# Changing a minibinder against a phage tail assembly protein

Target, a phage tail assembly protein: MKKELMIKSGVTTMKTIDGESFNLTLNFRYLYELRNKNKEQYDKYFAVLENGIQELFDSTTILYTAYSCACLMEEKEIIPYEEFLEKLQPDSGLISKTAMELIRPKKK

Starting binder, 89 residues: NKEIEKEIKNLTEFFEEMIVRAYKKKGKELSEKEKKEIAKKIKEFIKKKEFKKLKEFLKKNVRGSSNIEIYLQFLKQAVKFVKEKFKKQ

The target site is helical, mixing aromatic and aliphatic residues (Phe28, Leu31, Tyr32, Tyr42, Tyr45, Phe46, Leu49) with polar and charged ones (Arg35, Asn36, Lys39, Asp43, Glu50, Asn51). The binder meets it mainly through helices 1 and 4. All structures and outcomes here are computed predictions, plausible but untested by experiment.

Every change is made in the binder. Each variant is compared with the parent sequence, the best design so far, and its changes are carried forward only where stated.

## Methionine 18 to phenylalanine

Binder Met18, on helix 1, has no steady target contact. How does this change affect recognition of the target?

Result: Predicted recognition is essentially the same. Phe18 rests against target Phe46, but a few contacts elsewhere disappear, perhaps cancelling the gain.

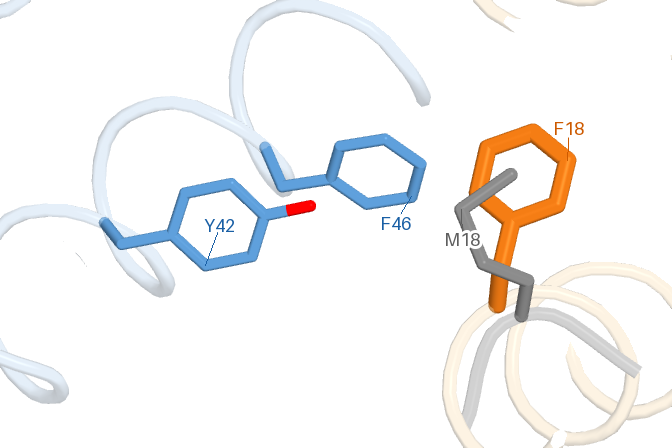
Methionine 18 to phenylalanine, with the old side chain gray, the new one orange, and target Tyr42 and Phe46 blue. Throughout, dashed lines are the polar contacts of just the one model drawn; the description keeps to bonds found in a majority of the models.

## Glutamate 7 to tryptophan and asparagine 10 to isoleucine

On helix 1, Glu7 lies against target Tyr32 and hydrogen-bonds to it, while Asn10 grazes target Tyr32, Arg35 and Asn36. Does this variant hold on any differently?

Result: Yes, its predicted hold is far weaker, and it has no reliable placement on the target. Losing the hydrogen bond may matter, but this variant cannot separate the two changes.

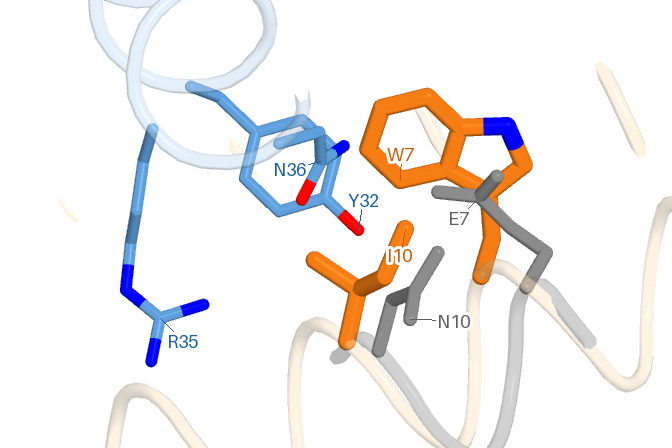
Glutamate 7 to tryptophan and asparagine 10 to isoleucine, laid onto the parent's pose beside target Tyr32, Arg35 and Asn36.

## Isoleucine 70 to tyrosine

Binder Ile70, on helix 4, touches target Leu49. Does tyrosine leave binding unchanged?

Result: Yes, predicted binding is about the same. Tyr70 keeps that contact and reaches target Ile103 and Pro105, apparently without net benefit.

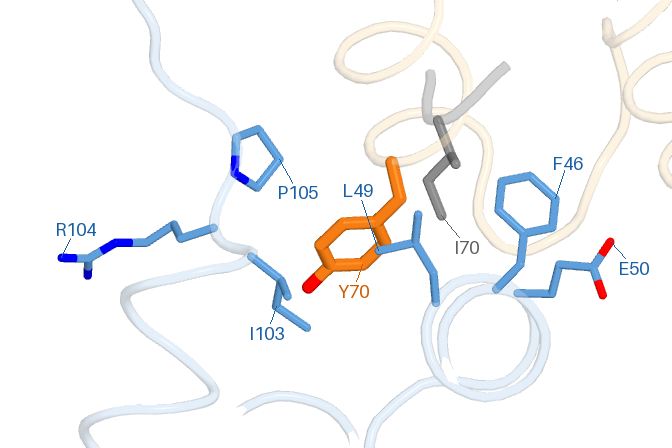
Isoleucine 70 to tyrosine, with target Leu49, Ile103 and Pro105.

## Phenylalanine 81 to leucine

Binder Phe81, on helix 4, sits against target Phe28 and Tyr32. Does binding get worse or better with leucine?

Result: Far better, the prediction says, and this variant becomes the parent sequence. Leu81 keeps both partners. Binder Phe74 gains target Tyr42, while binder Glu7 keeps only its hydrogen bond to Tyr32. The smaller side chain may let helix 4 settle more comfortably against the target's rings.

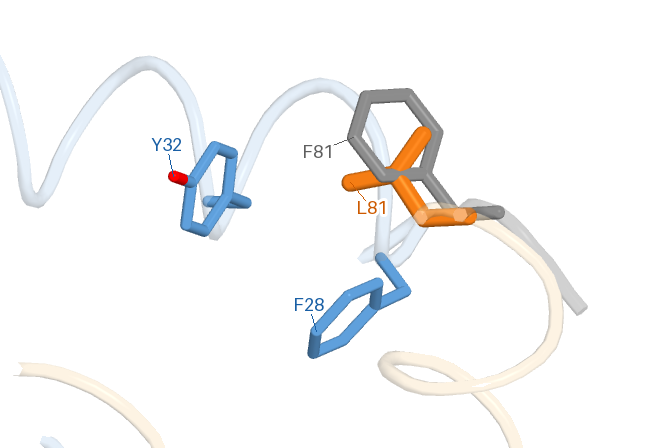
Phenylalanine 81 to leucine, with target Phe28 and Tyr32.

## Arginine 21 to leucine and phenylalanine 74 to lysine

Arg21, on helix 1, forms salt bridges with target Asp43 and Glu50 and touches Phe46. Phe74, on helix 4, contacts target Phe28, Leu31, Tyr42, Phe46 and Leu49. Is binding up, down or flat?

Result: Sharply down in the prediction, with no dependable bound arrangement. Removing salt bridges and putting a charge in a hydrophobic patch could each be responsible.

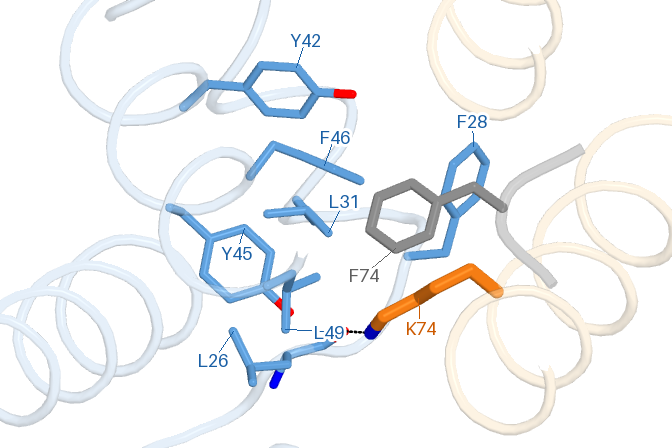
Phenylalanine 74 to lysine, with target Phe28, Leu31, Tyr42 and Phe46.

## Asparagine 10 to isoleucine and phenylalanine 74 to methionine

Binder Asn10 skims the site's edge, while binder Phe74 spans the hydrophobic patch from target Phe28 to Leu49. Does this pair raise, lower or preserve binding?

Result: It greatly lowers predicted binding. Ile10 meets target Tyr32, but Met74 retains only target Phe46, and several other contacts loosen. Poorer filling of the patch is a plausible cause, though the pair alone cannot establish it.

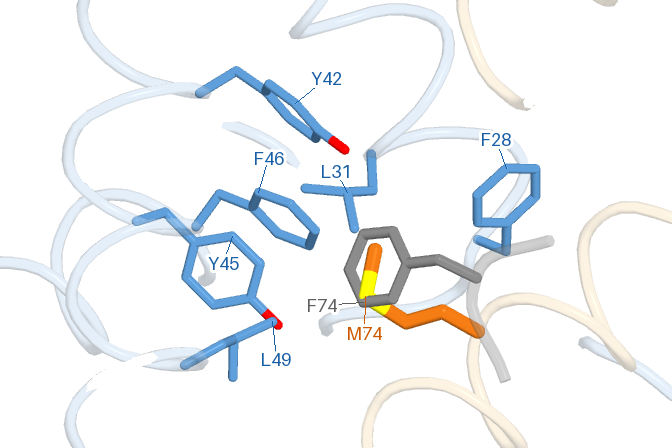
Phenylalanine 74 to methionine, with target Phe28, Phe46 and Leu49.

## Asparagine 10 to glutamine

Binder Asn10 only brushes target Tyr32, Arg35 and Asn36. What does a longer amide do to recognition?

Result: Modelled recognition looks much the same. Gln10 remains just as peripheral. Binder Glu7 loses its hydrogen bond to target Tyr32 at no evident cost.

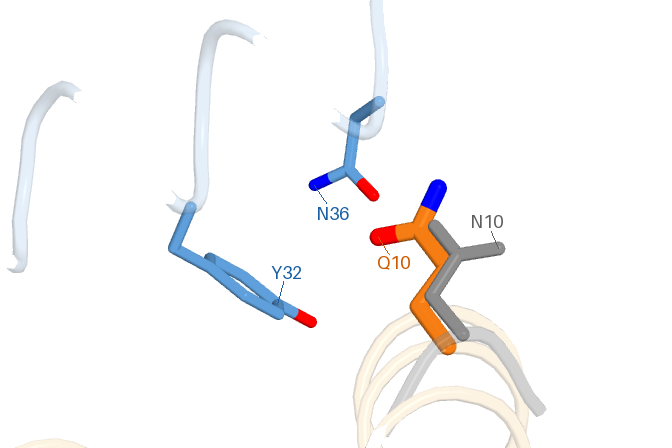
Asparagine 10 to glutamine, with target Tyr32 and Asn36.

## Glutamate 7 to isoleucine

In the parent sequence, Glu7 hydrogen-bonds to target Tyr32. With isoleucine there, does the binder hold on differently?

Result: Yes, it is predicted to lose much of its hold, and its placement becomes uncertain. Both variants with a hydrophobic residue here fare badly, suggesting a need for polarity or charge. The hydrogen bond alone does not explain this, since the glutamine 10 variant loses it harmlessly.

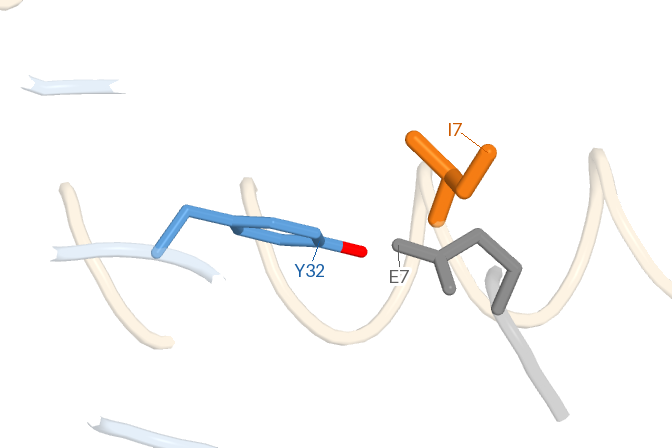
Glutamate 7 to isoleucine, with target Tyr32.

## Glutamate 17 to methionine

Binder Glu17, on helix 1, forms salt bridges with target Arg35 and Lys39, close to the like-charged Asp43. Does methionine leave binding unchanged?

Result: No, predicted binding falls steeply, and no trustworthy complex emerges. A neutral side chain cannot form the salt bridges, which probably outweigh any repulsion from target Asp43.

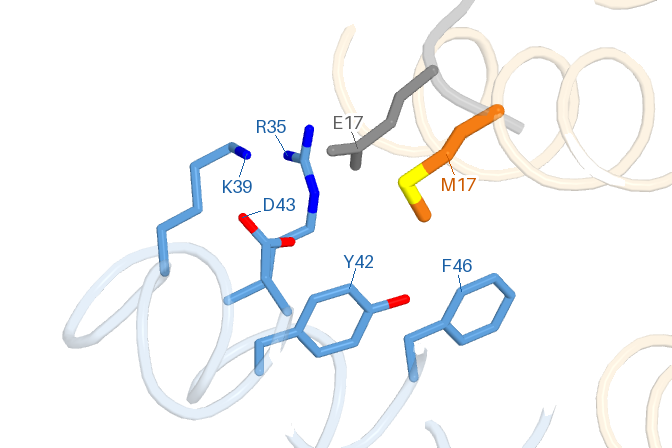
Glutamate 17 to methionine, with target Arg35, Lys39 and Asp43.

## Glutamine 77 to leucine

Binder Gln77, on helix 4, leans on target Phe28. Is binding worse or better with leucine?

Result: Most likely neither, according to the prediction. Leu77 touches the same ring, so the contact seems not to need an amide.

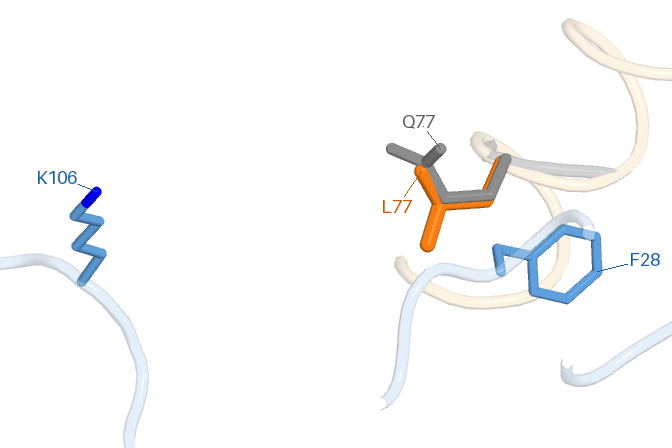
Glutamine 77 to leucine, with target Phe28 and Lys106.

## Tyrosine 71 to histidine and leucine 81 to isoleucine

On helix 4, Tyr71 touches target Phe46 and hydrogen-bonds to Glu50, while Leu81 meets target Phe28 and Tyr32. Up, down or flat: where does binding go?

Result: Predicted binding is roughly flat. His71 and Ile81 reproduce those contacts, probably because one is still a hydrogen-bonding ring and the other still aliphatic.

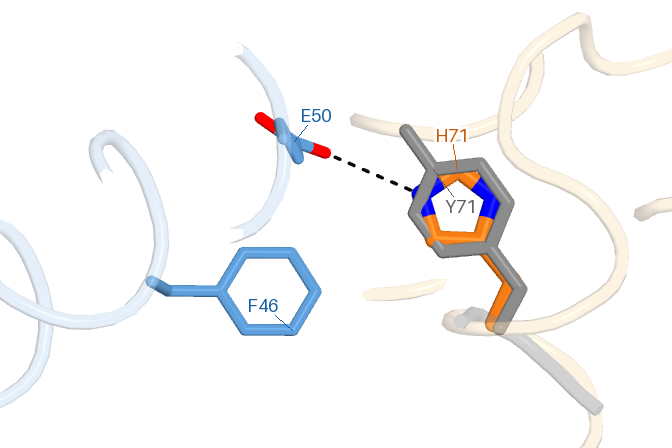
Tyrosine 71 to histidine, with target Phe46 and Glu50.

## Asparagine 10 to leucine and phenylalanine 14 to aspartate

Binder Asn10 hardly reaches the site. One turn along helix 1, Phe14 nestles against target Phe28, Tyr32 and Arg35. Do these changes raise, lower or preserve binding?

Result: They lower computed binding severely, leaving the binder without a convincing position. Trading a ring for a small charged group beside the target's aromatics is the likelier cause, though neither change is isolated.

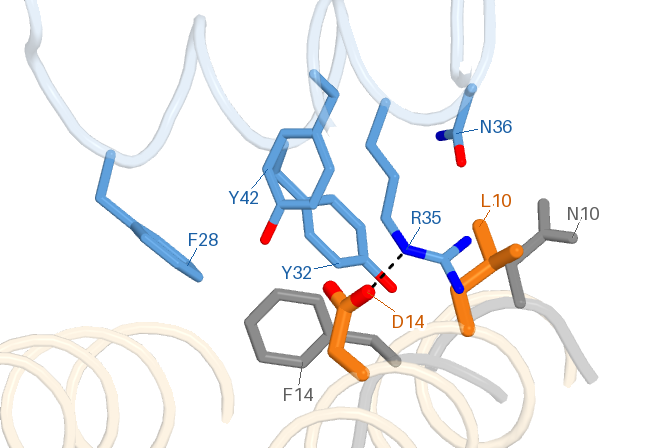
Phenylalanine 14 to aspartate and asparagine 10 to leucine, with target Phe28, Tyr32 and Arg35.

## Alanine 78 to lysine

Binder Ala78, on helix 4, sets its methyl group against target Phe28. How does lysine affect recognition?

Result: Predicted recognition suffers badly, with no reliable docking. There may be too little room for a long, charged side chain beside that ring.

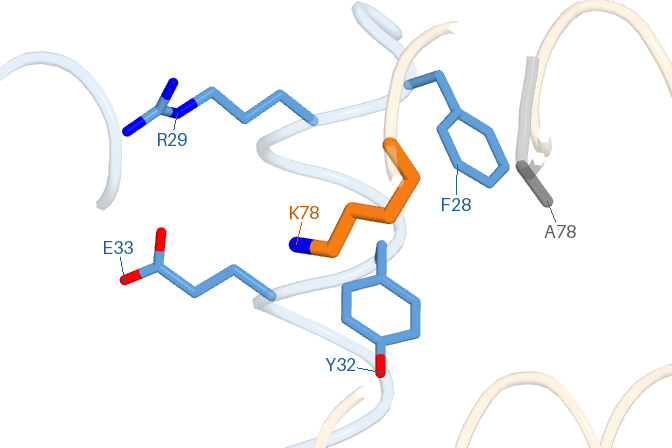
Alanine 78 to lysine, laid onto the parent's pose beside target Phe28, Arg29 and Tyr32.

## Tyrosine 71 to lysine and phenylalanine 74 to methionine

Binder Tyr71 engages target Phe46 and Glu50, and binder Phe74 covers the hydrophobic patch. Does this variant grip the target any differently?

Result: Yes, its expected grip is far weaker. Lys71 keeps both partners and forms a salt bridge with target Glu50, but Met74 again touches only target Phe46. The new charge pair apparently cannot make up for the lost packing.

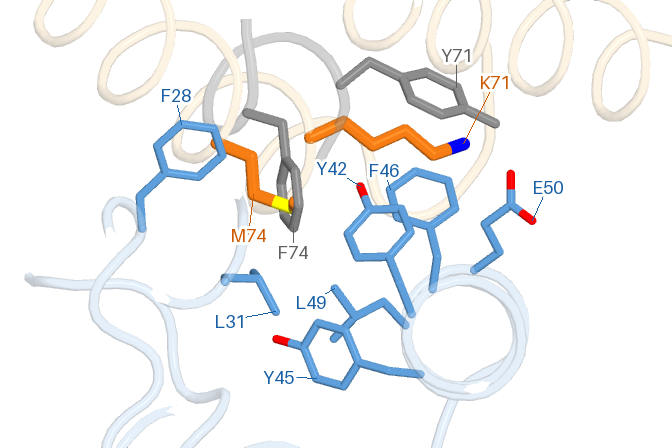
Tyrosine 71 to lysine and phenylalanine 74 to methionine, with target Phe28, Phe46 and Glu50.

## Phenylalanine 74 to tyrosine

Binder Phe74 lies among target Phe28, Leu31, Tyr42, Phe46 and Leu49. Does adding a hydroxyl leave binding unchanged?

Result: No, modelled binding drops a long way. Tyr74 keeps most partners and hydrogen-bonds to target Tyr45, but loses target Tyr42, and binder Ile70 leaves target Phe46. Accommodating the hydroxyl may shift the ring and cost more than the new bond returns.

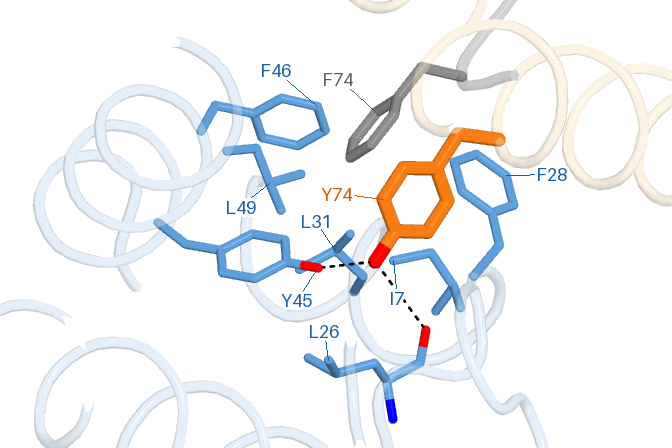
Phenylalanine 74 to tyrosine, with target Phe28, Leu31, Tyr45 and Phe46.

## Phenylalanine 74 to methionine

Binder Phe74 bridges the patch between target Phe28 and Phe46. Does binding get worse or better with methionine as the only change?

Result: Far worse, by prediction. Met74 reaches only target Phe46, which binder Met18 and Ile70 both stop touching. This change alone could account for both earlier losses involving it, probably because a flexible chain cannot fill the space of a broad ring.

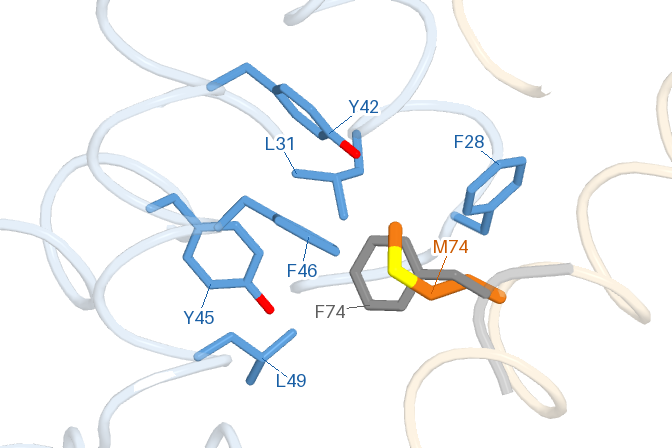
Phenylalanine 74 to methionine, with target Phe28, Leu31, Tyr42 and Phe46.

## Glutamate 13 to aspartate and isoleucine 70 to leucine

Glu13, on helix 1, grazes target Arg35. Ile70, on helix 4, contacts target Phe46 and Leu49. Is binding up, down or flat?

Result: Predicted binding is up, and this variant becomes the parent sequence. Asp13 stays marginal, Leu70 adds target Glu50 to its partners, and binder Asn10 now rests on target Asn36. Leucine's shape may fit better, but either change could supply the gain.

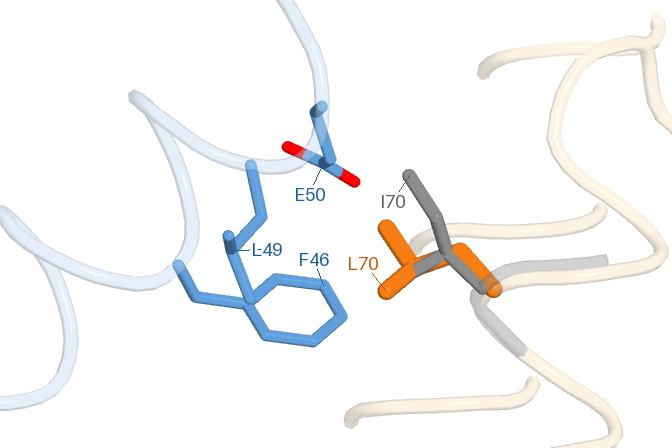
Isoleucine 70 to leucine, with target Phe46, Leu49 and Glu50.

## Glutamine 77 to leucine, alongside Asp13 and Leu70

In the new parent sequence, Gln77 still touches target Phe28. Does leucine now raise, lower or preserve binding?

Result: It preserves predicted binding. Leu77 makes the same contact, again suggesting that extra hydrophobicity here adds little.

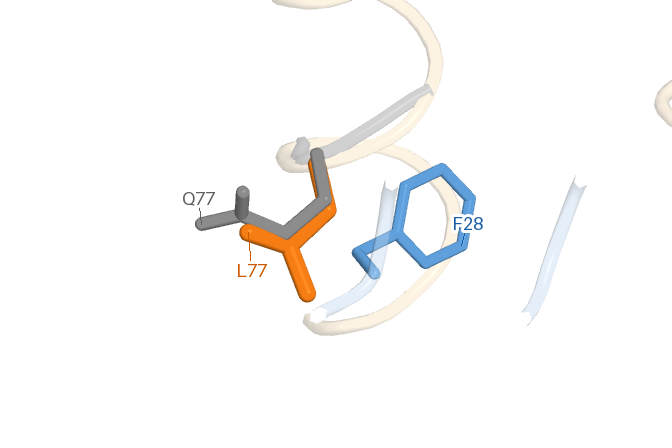
Glutamine 77 to leucine, with target Phe28.

## What this target wants from a binder

The best design overall: NKEIEKEIKNLTDFFEEMIVRAYKKKGKELSEKEKKEIAKKIKEFIKKKEFKKLKEFLKKNVRGSSNIELYLQFLKQAVKLVKEKFKKQ

It carries phenylalanine 81 to leucine, glutamate 13 to aspartate and isoleucine 70 to leucine, and is predicted to bind far better than the starting binder.

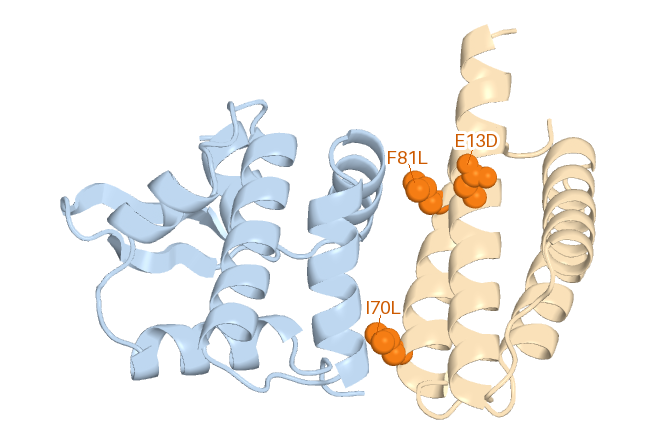
The whole final complex, with the target pale blue, the binder pale orange and the changed side chains as orange spheres.

The predictions favor a closely fitted hydrophobic center on helix 4. Binder position 74 needs phenylalanine, since even tyrosine and methionine fare far worse. Small Ala78 suits the spot against target Phe28. At binder position 81, leucine beats phenylalanine, and isoleucine appears acceptable. Leu70 is favored together with Asp13, their separate contributions unknown.

On helix 1, the predictions favor keeping Glu7 near target Tyr32 and Glu17 paired with target Arg35 and Lys39. They also support aromatic Phe14, and Arg21 opposite target Asp43 and Glu50, although that evidence comes only from paired changes.

Binder positions 10, 18, 71 and 77 each tolerate a replacement without predicted gain. The changes to avoid are charges aimed at the hydrophobic patch and hydrophobic replacements for Glu7 or Glu17. An extra contact or hydrogen bond does not by itself improve predicted binding, especially when the packing around binder position 74 is disturbed.